# Redesigning a nanobody against HypA

The target is the bacterial hydrogenase maturation nickel metallochaperone HypA.

Target sequence: MHQGCDGSFGGGAGVVDKLRMMGYSGMAMPVETRLVCEGCGTSFQMKTMEDRCPQCGMVYGVTPCHAHDPRSIQAAGIGY

Starting nanobody, numbered sequentially rather than by an antibody scheme: DVQLVESGGGLVQAGGSLRLSCAASGFTSNTVILYWGRQAPGKGREWVSGIWIKTGSTYYASSVKGRFTISRDNAKNTLYLQMNNLKPEDTALYYCATIVPRSDDSDDFVAYWGQGTQVTVSS

Co-folded model of the target and the binder:
Amino acid sequence: MHQGCDGSFGGGAGVVDKLRMMGYSGMAMPVETRLVCEGCGTSFQMKTMEDRCPQCGMVYGVTPCHAHDPRSIQAAGIGY
Amino acid sequence: DVQLVESGGGLVQAGGSLRLSCAASGFTSNTVILYWGRQAPGKGREWVSGIWIKTGSTYYASSVKGRFTISRDNAKNTLYLQMNNLKPEDTALYYCATIVPRSDDSDDFVAYWGQGTQVTVSS
């Protein structure tokens, strides 16, 4: 395996692509959600279905169907 | 089949109010969200406000928070959007919509939306 230089994770890019296609990237999260960025360790609040780490730019996504479960939030990659 | 029919749009002066209604039918027990979106001419769709069905939580886009109120009448299967202090930039086709999972175990989802009702705010 070549670990992507951008820190990509399986499945997260697909979630973010679907959100962008449907226009849901800006839909608010249903619960207050705090993440520790997998790329740089920064703690930040995820405010919308697609959001990004303010420090390194790691993009995160979750579908509306699973937005209440923080374990369903997936990284798409830095700068995705 | 999910069906969504909007009404209540029209022409209104800036600062005025309108109340939109969405008659909804054909919902399944796994409906995730009911929401209002809008599309201004030459622009993409914008999410406006929604109700998460399981929790009843309501959310608003920052551009409308404090001016718009979403509500639902479960007995009539009707979603409402009360729009106050309307501005010319609120001019758009307003549609109600719903999201359901594609299957019970899927992250994938399907959206349904109505044809919309036009809101035009003159200055």

Every structure and binding outcome here comes from computation rather than experiment.

## Design 1: P101->V, S106->T and D108->P

The variant carrying P101->V, S106->T and D108->P is predicted to bind worse than the starting nanobody, our first baseline. In the baseline's CDR3 loop, P101 rests against target C65, S106 grazes target H66, and D108 forms a salt bridge with target K18.

The variant has no reliable bound model, so its contacts are unknown. Removing the negative charge rules out that salt bridge, and moving a proline may reshape the loop, but no single change can be blamed. All three are dropped.

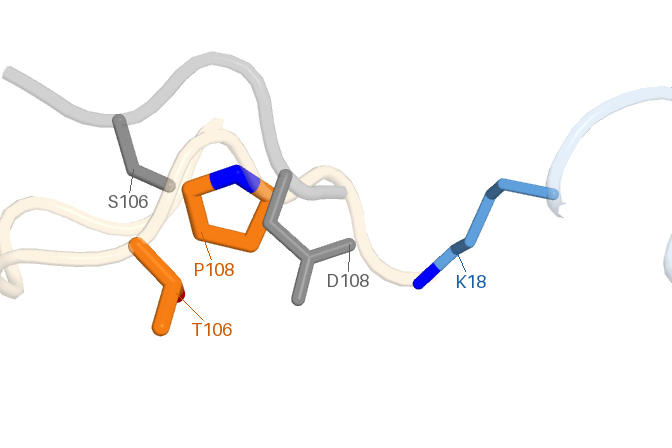
D108->P and S106->T are laid onto the baseline pose near target K18, with old side chains gray, new ones orange and target residues blue. Throughout, dashed lines are the polar contacts of just the one model drawn; only those that persist from model to model count as bonds in the text.

## Design 2: Y35->F

Predicted affinity after Y35->F is reduced. Binder Y35, in CDR1, both packs against target Y24 and hydrogen-bonds to it. Phenylalanine keeps the ring but lacks the hydroxyl, and the variant cannot be placed on the target with confidence. This suggests that the hydrogen bond matters, and Y35 stays.

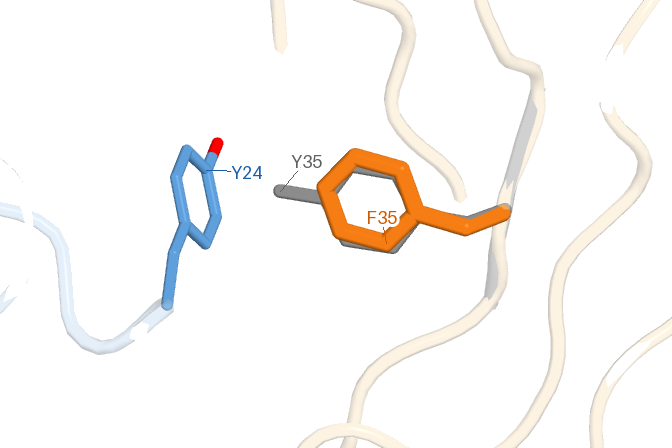
Y35->F is laid onto the baseline pose beside target Y24.

## Design 3: T31->V

When T31->V is introduced into the baseline, modelled binding holds steady. The change swaps a hydroxyl for a methyl group in CDR1. Neither residue makes lasting contact with the target, which fits the neutral result. The baseline keeps T31.

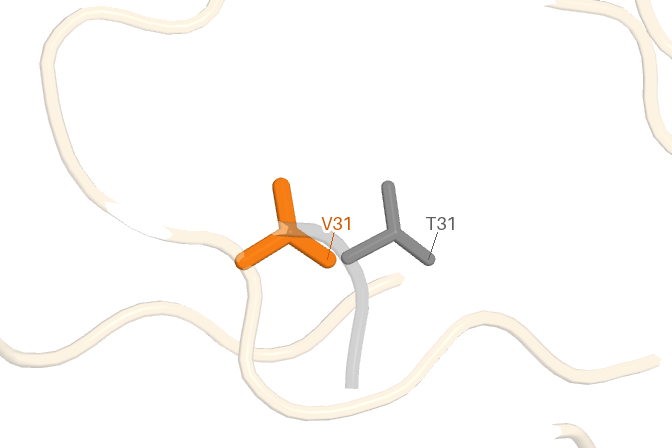
T31->V is shown with no target residue near enough to draw.

## Design 4: L34->I

In the modelled complex, L34->I is an affinity-neutral change. Neither isomer engages the target steadily from this CDR1 position. The neighboring binder residue I33 gains packing against target M27, but without evident benefit, and the change is not kept.

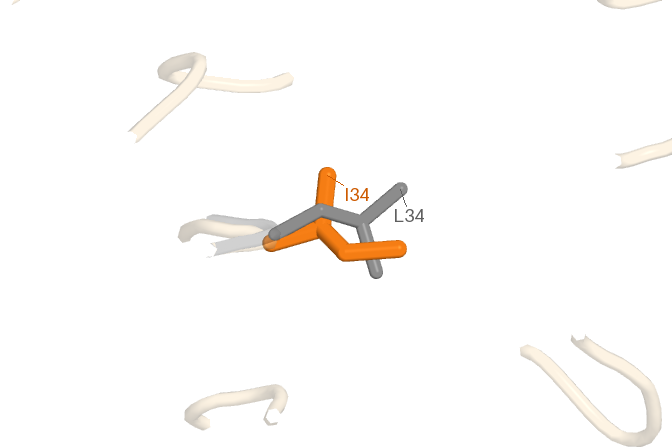
L34->I is shown with the old binder laid onto the new pose and no target residue within drawing range.

## Design 5: V32->F, P101->W and F109->A

With V32->F, P101->W and F109->A, computed affinity appears lower than the baseline's. Binder V32 in CDR1 and P101 in CDR3 both lie against target C65. Binder F109, also in CDR3, nestles among target K18, M22, Y24, T63 and P64, while its backbone hydrogen-bonds to K18.

No dependable pose emerges for the variant. Alanine probably leaves a cavity where the ring sat, and the new aromatic residues may crowd target C65, though these effects cannot be separated. The baseline stands.

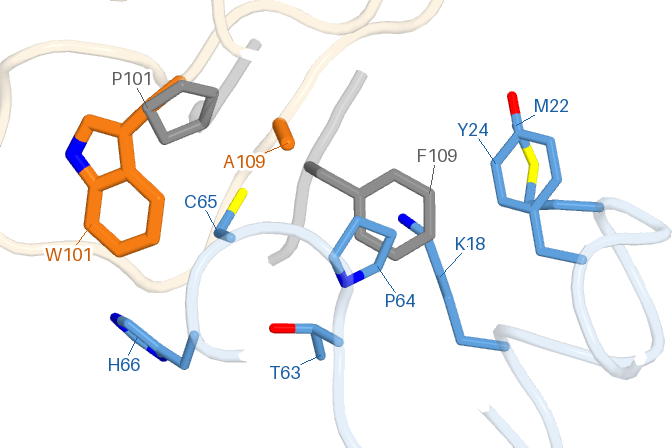
F109->A and P101->W are laid onto the baseline pose among target K18, M22, Y24, T63, P64, C65 and H66.

## Design 6: Y35->G, D107->Y and A111->F

For the variant combining Y35->G, D107->Y and A111->F, predicted binding is weaker than the baseline's. In the baseline's CDR3, D107 hydrogen-bonds to target H66, packs against it, and bonds through its backbone to target T63. Binder A111 only brushes target M22 and Y24.

The variant's placement is uncertain. Glycine cannot supply binder Y35's bond to target Y24, which design 2 suggests is costly, but either added ring could also interfere. None of the changes is kept.

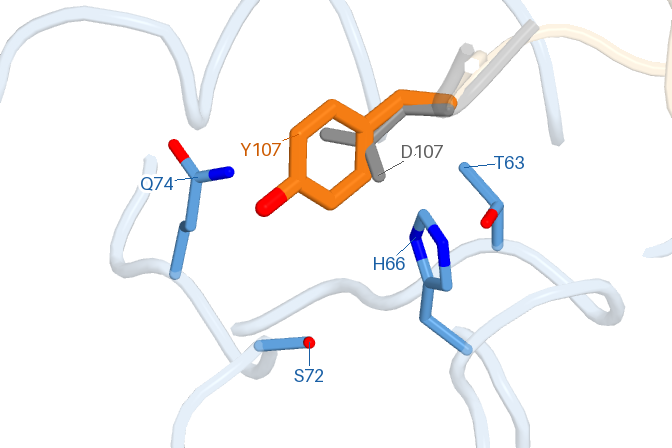
D107->Y is laid onto the baseline pose with target T63, H66, S72 and Q74.

## Design 7: T55->V

The T55->V variant is predicted to bind the target better. In CDR2, threonine only skims target H68, whereas valine packs against target V31. Binder S57 also gains a hydrogen bond to the backbone of target P30. Binder W52 loses its packing with target H68, and binder Y35 its packing with target Y24, although that hydrogen bond survives.

Valine resembles threonine in shape but is nonpolar, which plausibly suits the hydrophobic surface around target P30 and V31. This design becomes the baseline.

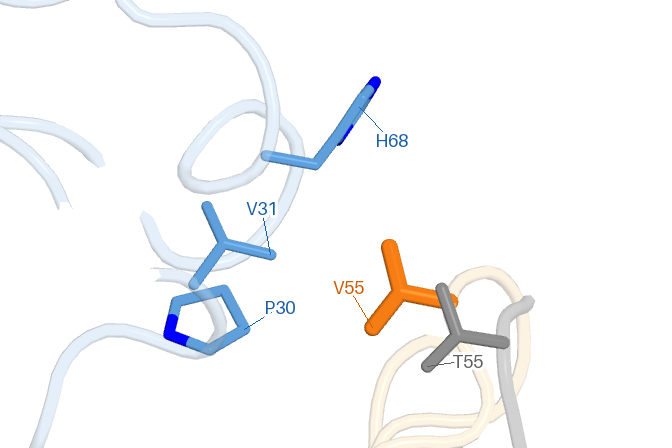
T55->V is shown with target P30, V31 and H68, the old binder laid onto the new pose.

## Design 8: Y35->I

Computed affinity after Y35->I is sharply reduced. Isoleucine cannot reproduce the tyrosine's hydrogen bond to target Y24, and the variant finds no convincing bound arrangement. As with phenylalanine and glycine here, the missing hydroxyl is a likely cause, and losing the ring may add to the cost. Y35 is retained.

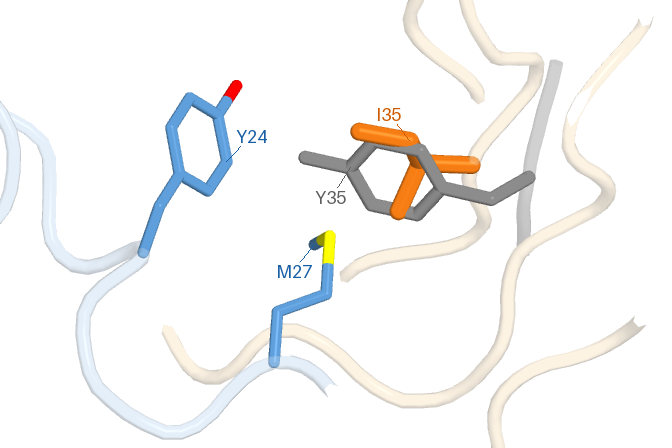
Y35->I is shown with target Y24 and M27.

## Design 9: V55->I

When V55->I enters the baseline, predicted binding stays about level. The longer side chain trades contact with target V31 for contact with target P30 and H68. This CDR2 site seems to accept either branched hydrophobic residue, and valine remains.

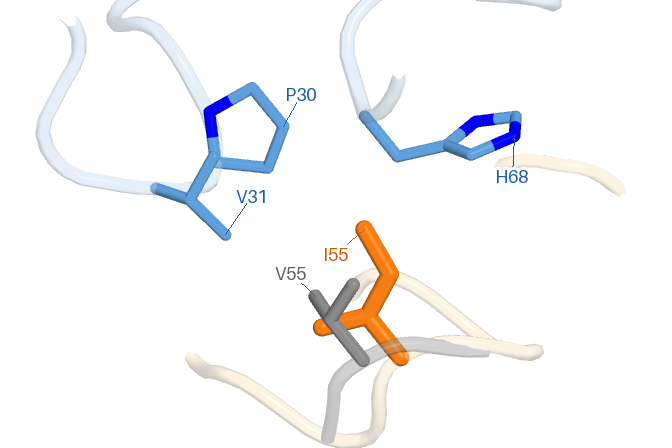
V55->I is shown with target P30, V31 and H68.

## Design 10: A111->D

In the modelled complex, A111->D is an affinity-enhancing change. In the current baseline, this CDR3 alanine packs against target Y24. Aspartate keeps that contact and adds a hydrogen bond to the same residue, while binder Y35 gains packing against target Y24 and M27.

A carboxylate is a good acceptor for a tyrosine hydroxyl, so the gain probably reflects a better-held target Y24. The baseline now carries T55->V and A111->D.

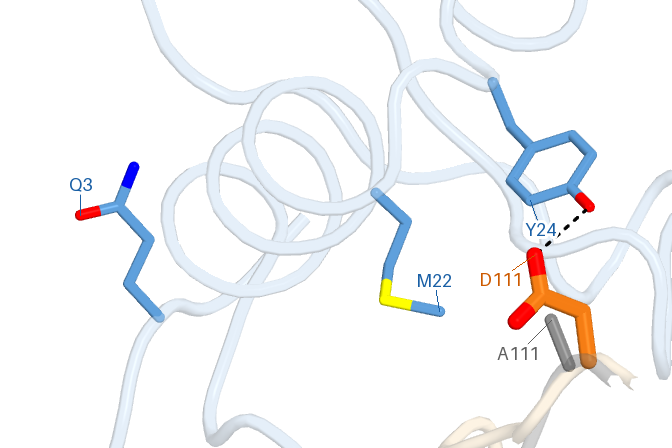
A111->D is shown with target Q3, M22 and Y24.

## Design 11: P101->A

The P101->A variant's predicted affinity appears lower than the baseline's. Alanine still touches target C65, but binder D107 loses its packing with target F9 and its backbone hydrogen bond to target T63. Binder R102 no longer sits near the like-charged target K18, yet any relief is insufficient.

Proline restricts the backbone, so it may hold CDR3 in the shape that these other contacts need. P101 stays.

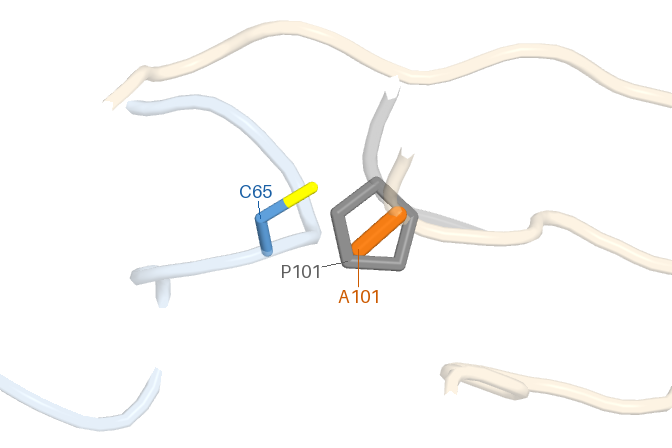
P101->A is shown with target C65.

## Design 12: W52->Y

For the W52->Y variant, modelled binding is weaker than the baseline's. The CDR2 tryptophan spreads across target M27, P30, M49 and P64. Tyrosine retains only P30 from that patch, while adding a hydrogen bond to the backbone of target A28. Binder F109 also loses contact with target C65.

The new bond apparently cannot repay the loss of broad hydrophobic packing, and W52 is kept.

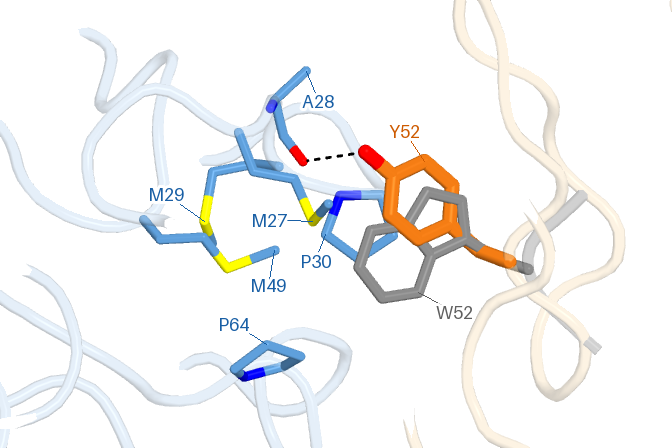
W52->Y is shown with target M27, A28, M29, P30, M49 and P64.

## Design 13: T28->P

The T28->P variant is predicted to bind the target worse. Neither residue at this CDR1 position touches the target consistently, so contacts do not explain the result. Proline might distort the loop. The change is discarded.

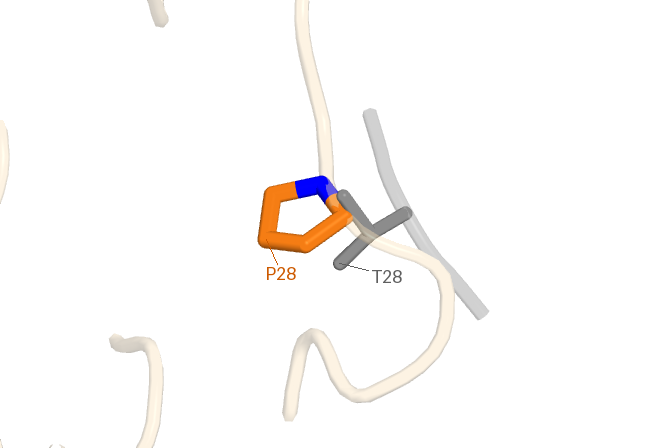
T28->P is shown with no target residue close enough to appear.

## Design 14: D111->K

Expected affinity after D111->K is greatly reduced. Lysine still lies against target Y24 but makes no hydrogen bond to it. Binder Y35 loses contact with target M27, and binder D107 loses both its packing with target F9 and its backbone bond to target T63.

Replacing a short, negative acceptor with a long, positive side chain seems to unsettle the interface well beyond the changed site. D111 remains.

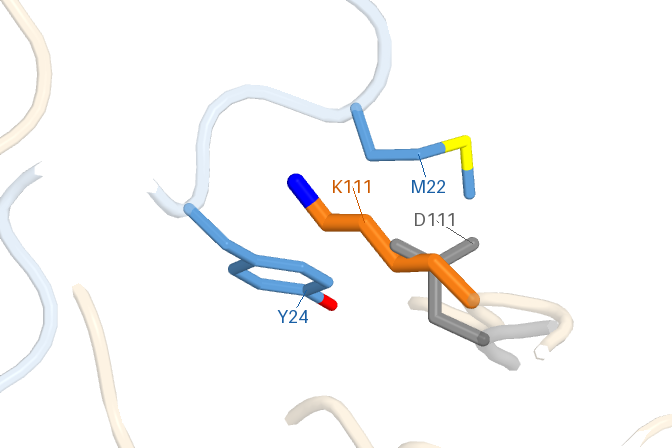
D111->K is shown with target M22 and Y24.

## Design 15: T31->V, T58->I and D104->E

When T31->V, T58->I and D104->E are introduced into the baseline, predicted binding improves. The positions lie in CDR1, CDR2 and CDR3, respectively, and none contacts the target steadily before or after. Elsewhere, binder K54 gains packing against target H68, while binder F109 loses contact with target C65.

These shifts do not clearly explain the gain, which may be indirect. T31->V alone is neutral on an earlier baseline, but no individual change can be credited here. All three join the baseline.

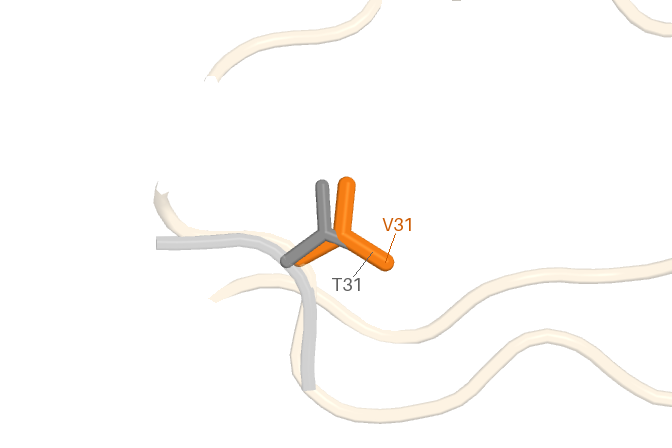
T31->V is shown without target residues, none being close enough to draw.

## Design 16: I33->H

In the modelled complex, I33->H is a strongly affinity-reducing change. The CDR1 isoleucine hardly reaches target M27, whereas histidine packs against it. Binder W47 and Y59 gain packing with target A28 and M29, respectively, and binder W52 hydrogen-bonds to the backbone of target A28. However, packing is lost between binder V32 and target P64, binder Y35 and target M27, and binder W47 and target Y24.

The polar ring may shift the binder toward target A28 and M29 at the expense of more valuable contacts. I33 stays.

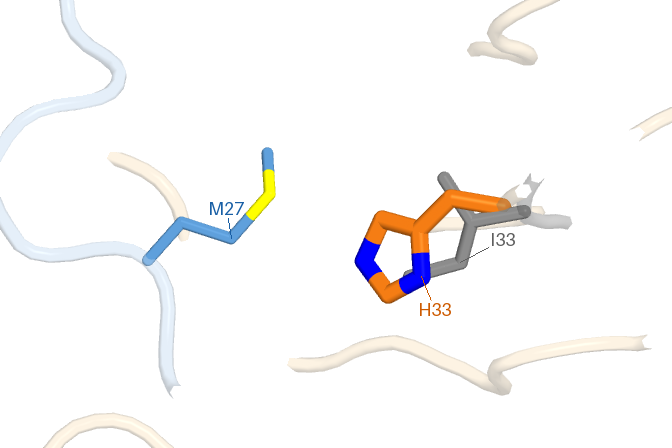
I33->H is shown with target M27.

## The resulting nanobody

The best design overall is design 15, which carries T31->V, T55->V, T58->I, D104->E and A111->D. It is predicted to bind far better than the starting nanobody, and its interface is modelled with confidence.

Final sequence: DVQLVESGGGLVQAGGSLRLSCAASGFTSNVVILYWGRQAPGKGREWVSGIWIKVGSIYYASSVKGRFTISRDNAKNTLYLQMNNLKPEDTALYYCATIVPRSEDSDDFVDYWGQGTQVTVSS

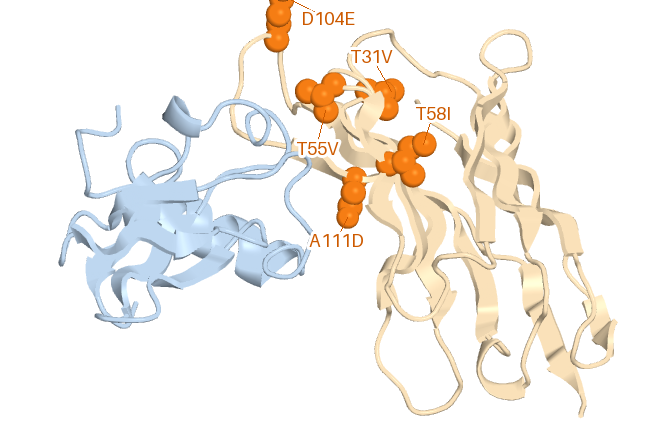
The final complex shows the target in pale blue and the binder in pale orange, with side chains that differ from the start as orange spheres.

## What the target wants from a binder

The predictions favor hydrogen-bonding partners around target Y24: tyrosine at binder position 35 and aspartate at 111. They also favor broad hydrophobic coverage, with binder W52 spanning target M27, P30, M49 and P64, and valine or isoleucine at binder position 55. Framework W47 covers target G23, Y24, G26 and M27, although no design varies it.

In CDR3, the models favor proline at 101. They also support keeping F109 against target K18, L19, M22, Y24, T63 and P64, D107 bonded to target T63 and H66, and D108 paired with target K18. Those three binder residues are changed only in combinations, so their individual importance is less certain.

The predictions disfavor removing the hydroxyl at binder position 35, shrinking the ring at 52, and placing lysine at 111, histidine at 33 or proline at 28. A new contact is not expected to help when it costs the established packing around target Y24, M27 and P64.